# Fitting a nanobody to a Methylomonas PqqD family protein

How can one binder satisfy exposed backbone, greasy side chains and negative charge together? The site on this HPr-rel-A system PqqD family protein from Methylomonas presents all three across its strands, helices and loops. Backbone groups need well-aligned hydrogen bonds, nonpolar surfaces need a close fit, and carboxylates need partners to replace the water they lose.

Target sequence: MQLNYWPIFINNFIVVKWNIYQSFPIQLAFFDDQIVVFHHGSGETHLLDKNASLILSTIMESEVPICEPALLGMAIEAGLGSVDSQTLAGVLGALQNLQIIEKI

Starting nanobody: QVQLVESGGGLVQPGGSLRLSCAASGFTFRPYRMGWYRQAPGKQRELVARFNHFGVIIYADSVKGRFTISGDNAKNTVYLQMNSLKPEDTAVYYCNAHDLRWVNSGGDNNYWGQGTQVTVSS

Computed backbone of the complex, before any changes:
């Protein structure tokens, strides 16, 4: 038996979205185009580079969890230079490992 | 104390244009997100447009292509150019500033203006 639900089912299953990590407060300090993050869960302080700072800022501005294509588009409009999708994925992985952002 | 002063509201015919301004004062220097929200009678307050210190801009779907937010960082002023106005744009428009230094802190980091009425009517 073949069913024609393919596009809806697959699209809903494979969409990954990103949001700010919800379990702990984060304090931010701003230095031109960079962000320093103090994470109250880990007690650690991190200086983010320019690309990570802009990407984090873009996630913060979304009112809903955001998928990578939309995030890339918004960040490019805001001044993210020639960053490709592979570099974006690397930055997201790093921010996730620091518990600054999380997958939904 | 932070103060937000809105101006530019009024009565306009459908298809017309208005430009709102919001000047912020009463703080030294802070990274703020600034923008516009609106509330129609009987509805919840909703985002219209905003931007942050890095220049990330968000528009509500209902206003994309018709409204343009802009700012003058030297004056701490945000503008909303509203074109092709419709009766459903009728609302009180509020200027908002949100301090970006805190995420998930639970604190109140928002400042609001008193609002300016925009009425779109024949």

All structures and outcomes here come from computational prediction, and none was measured. Each variant is compared with the parent sequence, the best design up to that point. Numbering is sequential along each chain, and residues belong to the nanobody unless marked as the target's.

## His53Ser, Phe54His and Gly55Asn

In the CDR2 binding loop, Phe54 rests against target Phe30, Asp33, Ile35, Ser53, Leu54 and Ser57. His53 grazes target Asp32, and Gly55 grazes target Ala78. Do His53Ser, Phe54His and Gly55Asn together help, hurt or make no difference?

Prediction: They hurt, and the parent sequence stays.

The model cannot place this variant reliably, so no contacts are available to explain the loss.

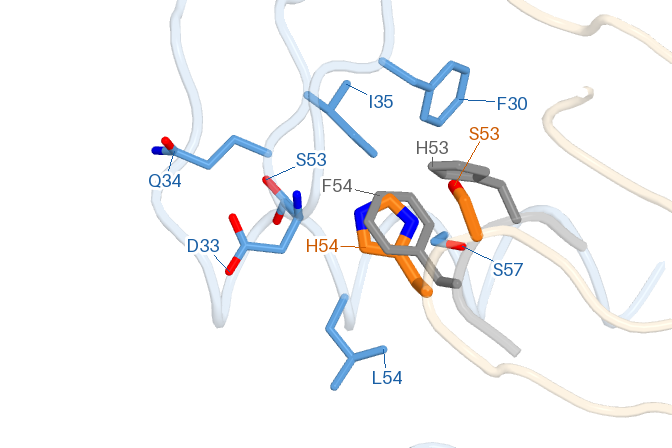
Phe54His and His53Ser near target Asp33, Ile35 and Ser57, with old side chains gray, new ones orange and target residues blue. Throughout, dashed lines are the polar contacts of just the one model drawn; only those that persist from model to model count as bonds in the text.

## Trp102Tyr

Trp102 in CDR3 lies against Gln27 on a target strand. Would Trp102Tyr help or hurt the interaction?

Prediction: It would help, and it is carried forward.

Tyrosine keeps that contact. Nearby, Arg101 now meets target Phe30, while Asn104 touches target Gln22 and hydrogen-bonds to the backbone of target Phe24. Val103 loses contact with target Met60. The smaller ring may let the loop settle more comfortably.

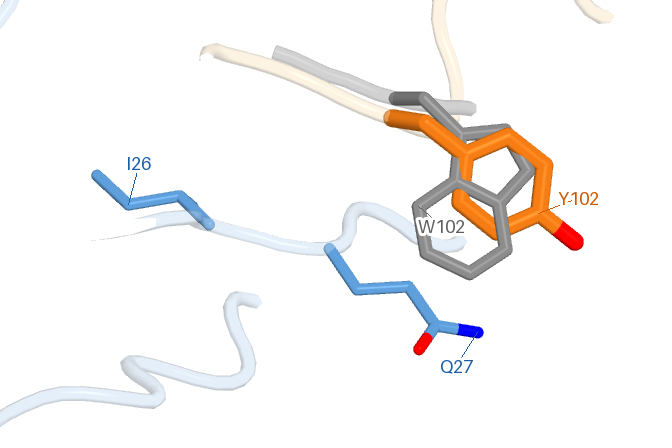
Trp102Tyr beside target Ile26 and Gln27.

## Pro31Asp

Pro31 in CDR1 leans on target Phe30. Is Pro31Asp likely to reinforce the interaction?

Prediction: Yes, greatly. Asp31 joins the parent sequence.

Aspartate only brushes target Phe30, but neighbouring Arg30 now lies against that residue and hydrogen-bonds to its backbone. Val103 also picks up target Ile20. Removing proline's rigid ring plausibly frees the loop to position Arg30.

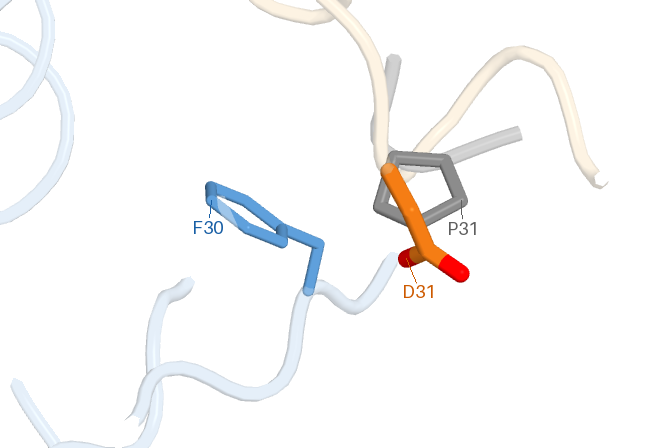
Pro31Asp beside target Phe30.

## His53Ser

In the current parent sequence, His53 hydrogen-bonds to the backbone of target Asp32. If His53Ser is introduced alone, what happens to binding?

Prediction: Binding stays about the same, and His53 is retained.

Serine makes no lasting contact. However, Asn52 gains a hydrogen bond to the backbone of target Ser57, and Phe54 reaches target Leu54, which may offset the lost bond.

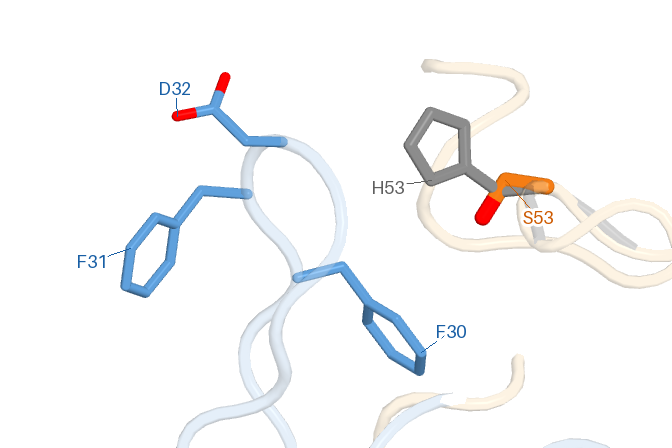
His53Ser near target Phe30, Phe31 and Asp32.

## Arg30Trp, Val56Asn and Ile58Ser

Arg30 touches target Phe30 and Phe31 and bonds to the former's backbone. In CDR2, Val56 covers target Thr58, Glu61 and Ala78, while Ile58 meets target Met74. What is the binding consequence of Arg30Trp, Val56Asn and Ile58Ser?

Prediction: Much reduced binding. The parent sequence stands.

Trp30 sits against target Asp32, without arginine's hydrogen bond. Asn56 bonds to target Ser57 and Thr58, and Ser58 scarcely reaches target Glu61. The new polar contacts apparently fail to repay the lost bond and nonpolar packing, though no single substitution can be blamed.

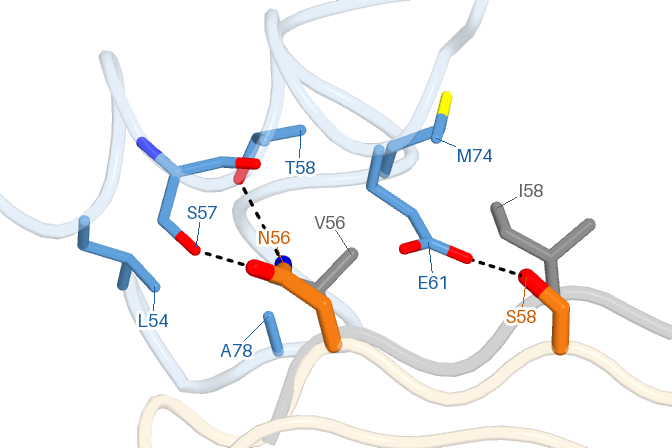
Val56Asn and Ile58Ser near target Ser57, Thr58, Glu61 and Met74.

## Arg33Tyr, Phe54Leu and Arg101Lys

Arg33 in CDR1 forms a salt bridge with target Glu61 and bonds to the backbone of target Met60. Phe54 occupies the patch around target Ile35 and Ser57. Arg101 pairs backbones with target Leu28 and touches target Phe30. How do Arg33Tyr, Phe54Leu and Arg101Lys rate: helpful, harmful or neutral?

Prediction: Very harmful, so none is kept.

No dependable binding geometry emerges. Losing the salt bridge is one plausible cause, but the other substitutions could also contribute.

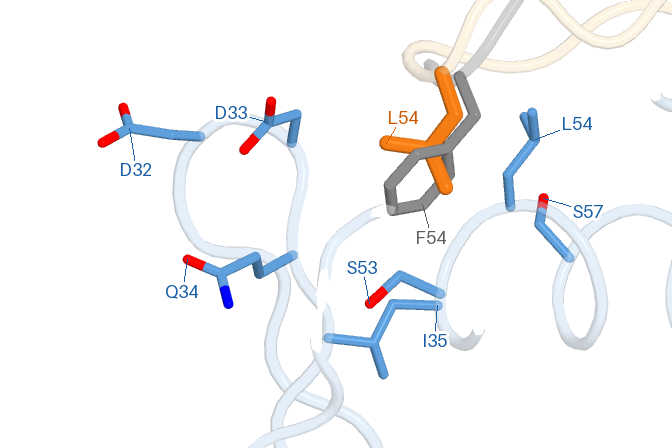
Phe54Leu among target Asp33, Ile35, Ser53 and Ser57.

## Phe54His, Gly55Asn and Gly107Ile

Phe54 contacts target Phe30, Asp33, Gln34, Ile35, Ser53 and Ser57. Gly55 skims target Ala78, and Gly107 in CDR3 has no consistent partner. Would Phe54His, Gly55Asn and Gly107Ile help or hurt?

Prediction: They would help, and all three enter the parent sequence.

His54 fits against target Asp33, Ile35, Leu54 and Ser57, adding hydrogen bonds to target Ser57 and the backbone of target Asp33. Asn55 remains peripheral, Ile107 finds no stable contact, and Arg30, Val103 and Asn104 give up some interactions.

A ring that also hydrogen-bonds may suit this partly polar patch, although its effect is not isolated. Phe54His and Gly55Asn fared worse alongside His53Ser in the starting sequence, so context seems to matter.

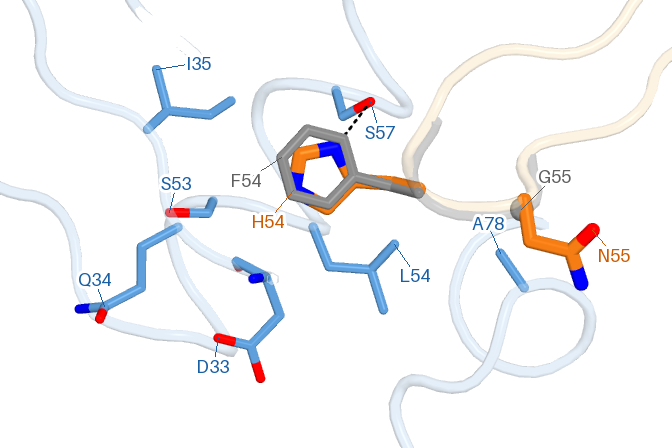
Phe54His and Gly55Asn near target Asp33, Ile35, Ser57 and Ala78.

## Arg30Tyr, Arg33Gln and Asn55Gln

Arg30 engages target Phe30, Arg33 engages target Met60 and Glu61, and Asn55 just reaches target Ala78. Are Arg30Tyr, Arg33Gln and Asn55Gln likely to reinforce the interaction?

Prediction: No, they are likely to undermine it severely, and they are dropped.

The variant's placement is uncertain. Removing two positive charges beside an acidic surface may be costly, particularly as glutamine cannot form a salt bridge.

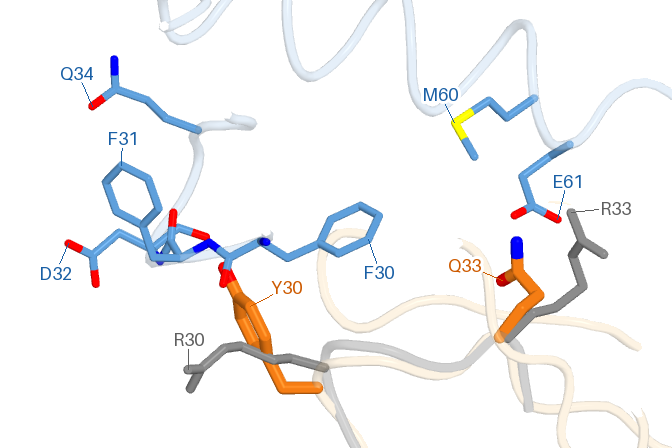
Arg33Gln and Arg30Tyr laid onto the parent pose near target Phe30, Met60 and Glu61.

## Val56Leu, Arg101Leu and Tyr102Phe

Val56 sits against target Thr58, Glu61 and Ala78. Arg101 contacts target Leu28 and Phe30, and Tyr102 contacts target Gln27. What happens to binding with Val56Leu, Arg101Leu and Tyr102Phe?

Prediction: Binding decreases sharply. The parent sequence is unchanged.

The model finds no convincing complex. Extra bulk at 56, lost charge at 101 and the missing hydroxyl at 102 all remain possible causes.

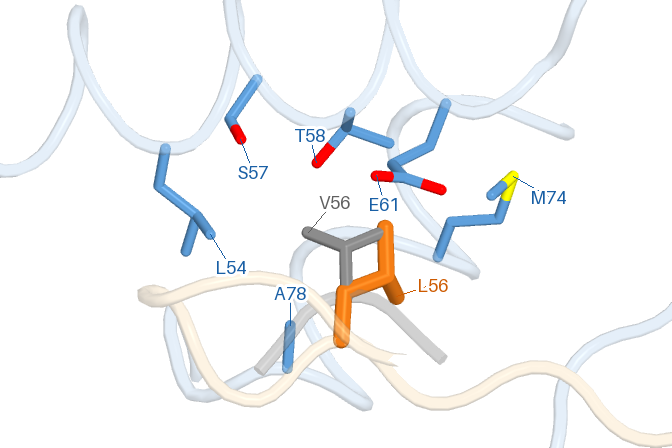
Val56Leu near target Thr58, Glu61 and Ala78.

## Arg30Lys, Ile58Thr and Ser105Arg

Arg30 bonds to the backbone of target Phe30. Ile58 now only grazes target Glu61 and Met74, as Ser105 in CDR3 does target Pro25. How is binding affected by Arg30Lys, Ile58Thr and Ser105Arg?

Prediction: Greatly reduced binding, so the variant is set aside.

Without a trustworthy structure, the cause is unresolved. Lysine preserves the charge at 30, but that is not enough to protect this combination.

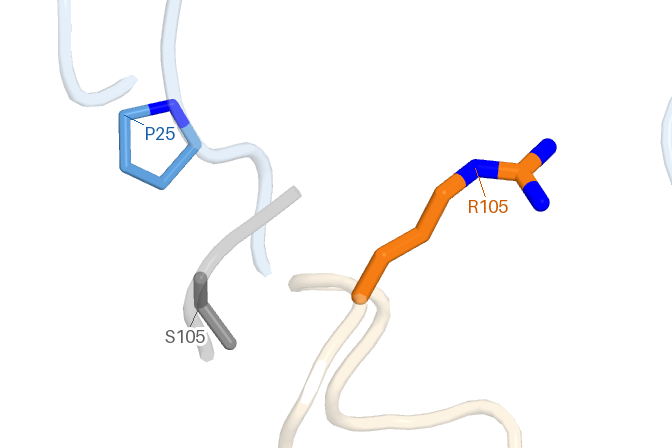
Ser105Arg laid onto the parent pose beside target Pro25.

## His54Ile

His54 hydrogen-bonds to target Asp33 and Ser57 while touching target Ile35 and Leu54. Does His54Ile help, hurt or leave things level?

Prediction: It hurts badly, and His54 stays.

Isoleucine touches only target Leu54 and Ser57, and the histidine's hydrogen bonds vanish. Asn52 and His53 also lose their bonds to target Ser57 and Asp32, respectively. Since phenylalanine was workable here without such side-chain bonds, a flat ring probably matters in addition to polarity.

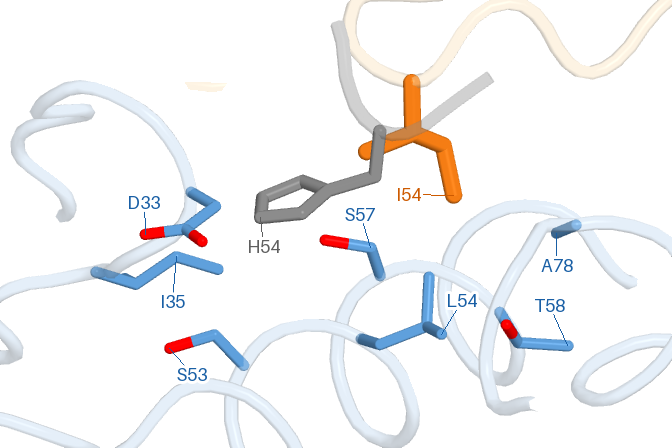
His54Ile among target Asp33, Ile35, Leu54 and Ser57.

## Arg101Leu

Arg101 makes a backbone hydrogen bond with target Leu28 and rests on target Phe30. Would Arg101Leu alone help or hurt?

Prediction: It would hurt, so arginine remains.

Leucine preserves both interactions and adds packing against target Leu28, yet Arg30 loses its hold on target Phe30. The cost may therefore be indirect, arising where CDR1 and CDR3 share a target residue.

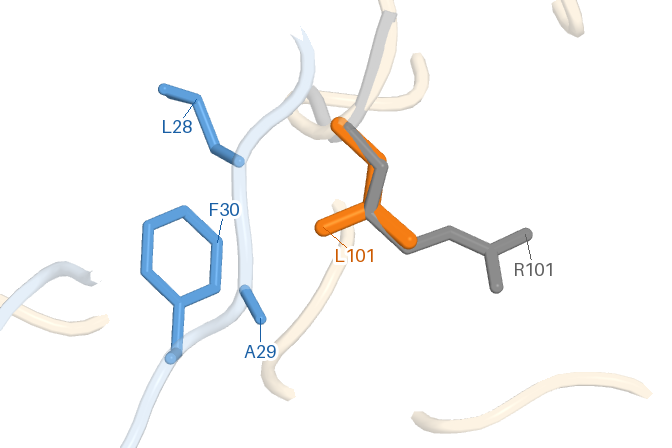
Arg101Leu beside target Leu28, Ala29 and Phe30.

## Arg50Tyr

Arg50 in CDR2 forms salt bridges with target Glu61 and Glu63 and bonds to the former's backbone. Is Arg50Tyr likely to reinforce the interaction?

Prediction: No, it is likely to weaken it greatly. Arg50 is kept.

The nanobody no longer has a well-defined position on the target. Neutral tyrosine cannot balance the glutamates, suggesting that this charge pairing is an anchor.

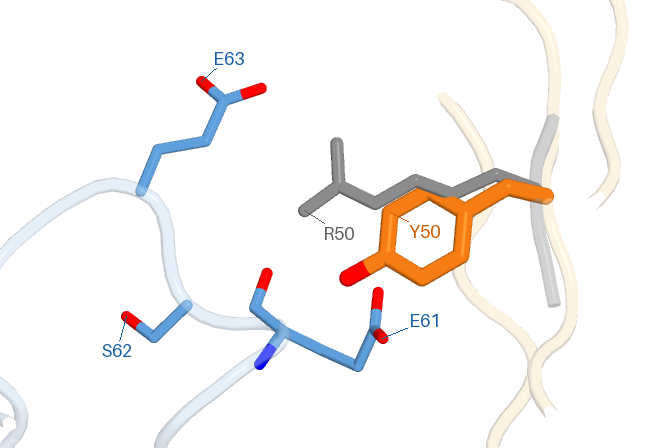
Arg50Tyr laid onto the parent pose near target Glu61, Ser62 and Glu63.

## Arg101Tyr

Arg101 runs along the target strand bearing Leu28 and Phe30, contacting both. What happens to binding when Arg101Tyr is introduced?

Prediction: Binding falls steeply, and the substitution is discarded.

No reliable arrangement is found. With leucine also unfavorable, this position may need arginine's charge or its long, flexible shape.

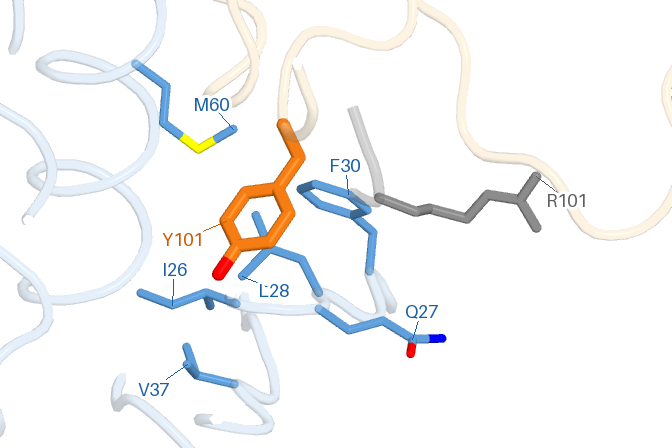
Arg101Tyr laid onto the parent pose near target Leu28, Phe30 and Met60.

## Arg30Asn, Asn52Ser and Val56Glu

Arg30 holds target Phe30, Asn52 hydrogen-bonds to target Ser57 and Glu61, and Val56 meets target Thr58, Glu61 and Ala78. What do Arg30Asn, Asn52Ser and Val56Glu mean for binding?

Prediction: Strongly reduced binding. The parent sequence is retained.

The modelled complex is too uncertain to read. Glu56 could repel target Glu61, and the shorter side chains at 30 and 52 might fall short of their partners.

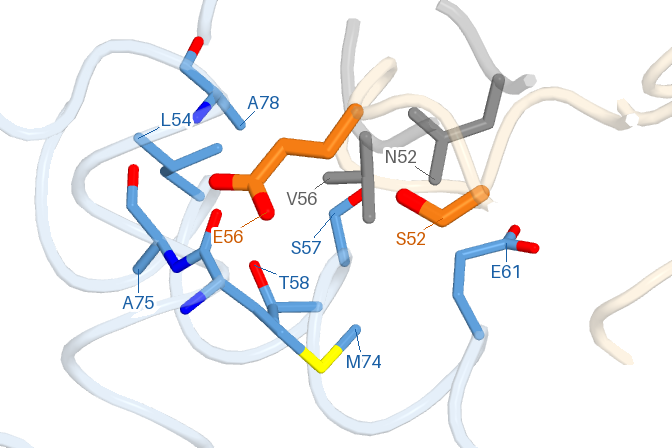
Val56Glu and Asn52Ser laid onto the parent pose near target Ser57, Thr58 and Glu61.

## Val103Ser

Val103 in CDR3 pairs backbones with target Ile26 and nestles against target Ile26 and Leu28. How does Val103Ser rate: helpful, harmful or neutral?

Prediction: Harmful, so valine stays.

Serine keeps the backbone bond but loses the packing, while Asn104 shifts its hydrogen bond from the backbone of target Tyr21 to that of target Gln22. A small polar side chain probably covers this greasy patch poorly.

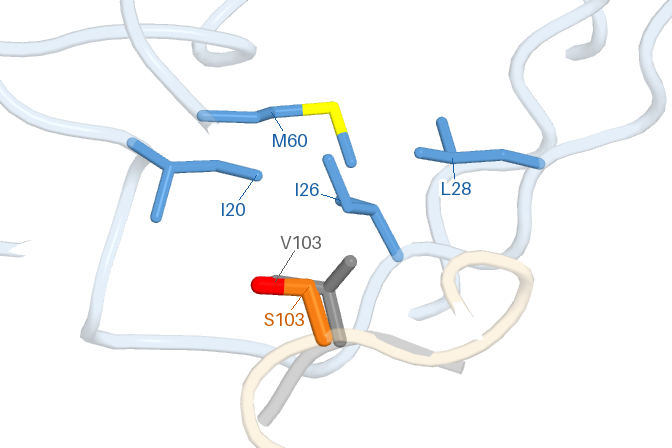
Val103Ser near target Ile20, Ile26, Leu28 and Met60.

## The resulting design and the target's preferences

The best design carries Pro31Asp, Phe54His, Gly55Asn, Trp102Tyr and Gly107Ile. It is predicted to bind far better than the starting nanobody, with a confidently modelled interface.

Final sequence: QVQLVESGGGLVQPGGSLRLSCAASGFTFRDYRMGWYRQAPGKQRELVARFNHHNVIIYADSVKGRFTISGDNAKNTVYLQMNSLKPEDTAVYYCNAHDLRYVNSGIDNNYWGQGTQVTVSS

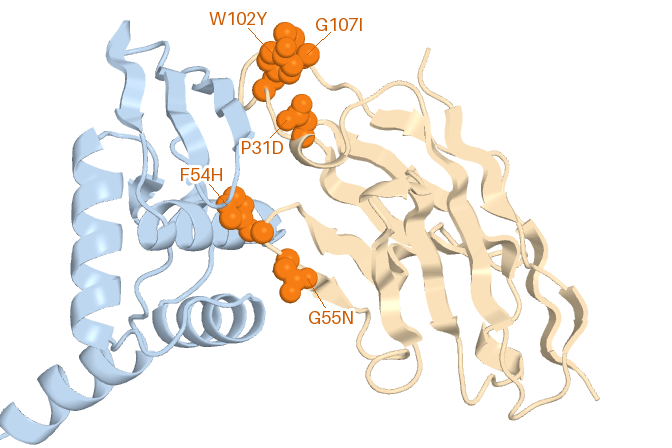
The whole final complex, with the target pale blue, the nanobody pale orange and side chains that differ from the start as orange spheres.

The predictions favor positive charge facing target Glu61 and Glu63. The evidence is clearest for Arg50, since Arg33 was changed only in combinations. At 54 they favor a flat ring, with histidine offering hydrogen bonds as well. Polar Asn52 and compact, nonpolar Val56 complete the contact with the target helix, though neither was tested alone.

Along the target strand, the predictions favor backbone pairing supported by arginine at 101, tyrosine over tryptophan at 102 and a nonpolar side chain at 103. In CDR1 they prefer aspartate to proline at 31, apparently because Arg30 can then reach target Phe30.

They argue against replacing the interface arginines, putting a branched aliphatic residue at 54 or making 103 small and polar. Less certainly, they also discourage polar or bulkier residues at 56.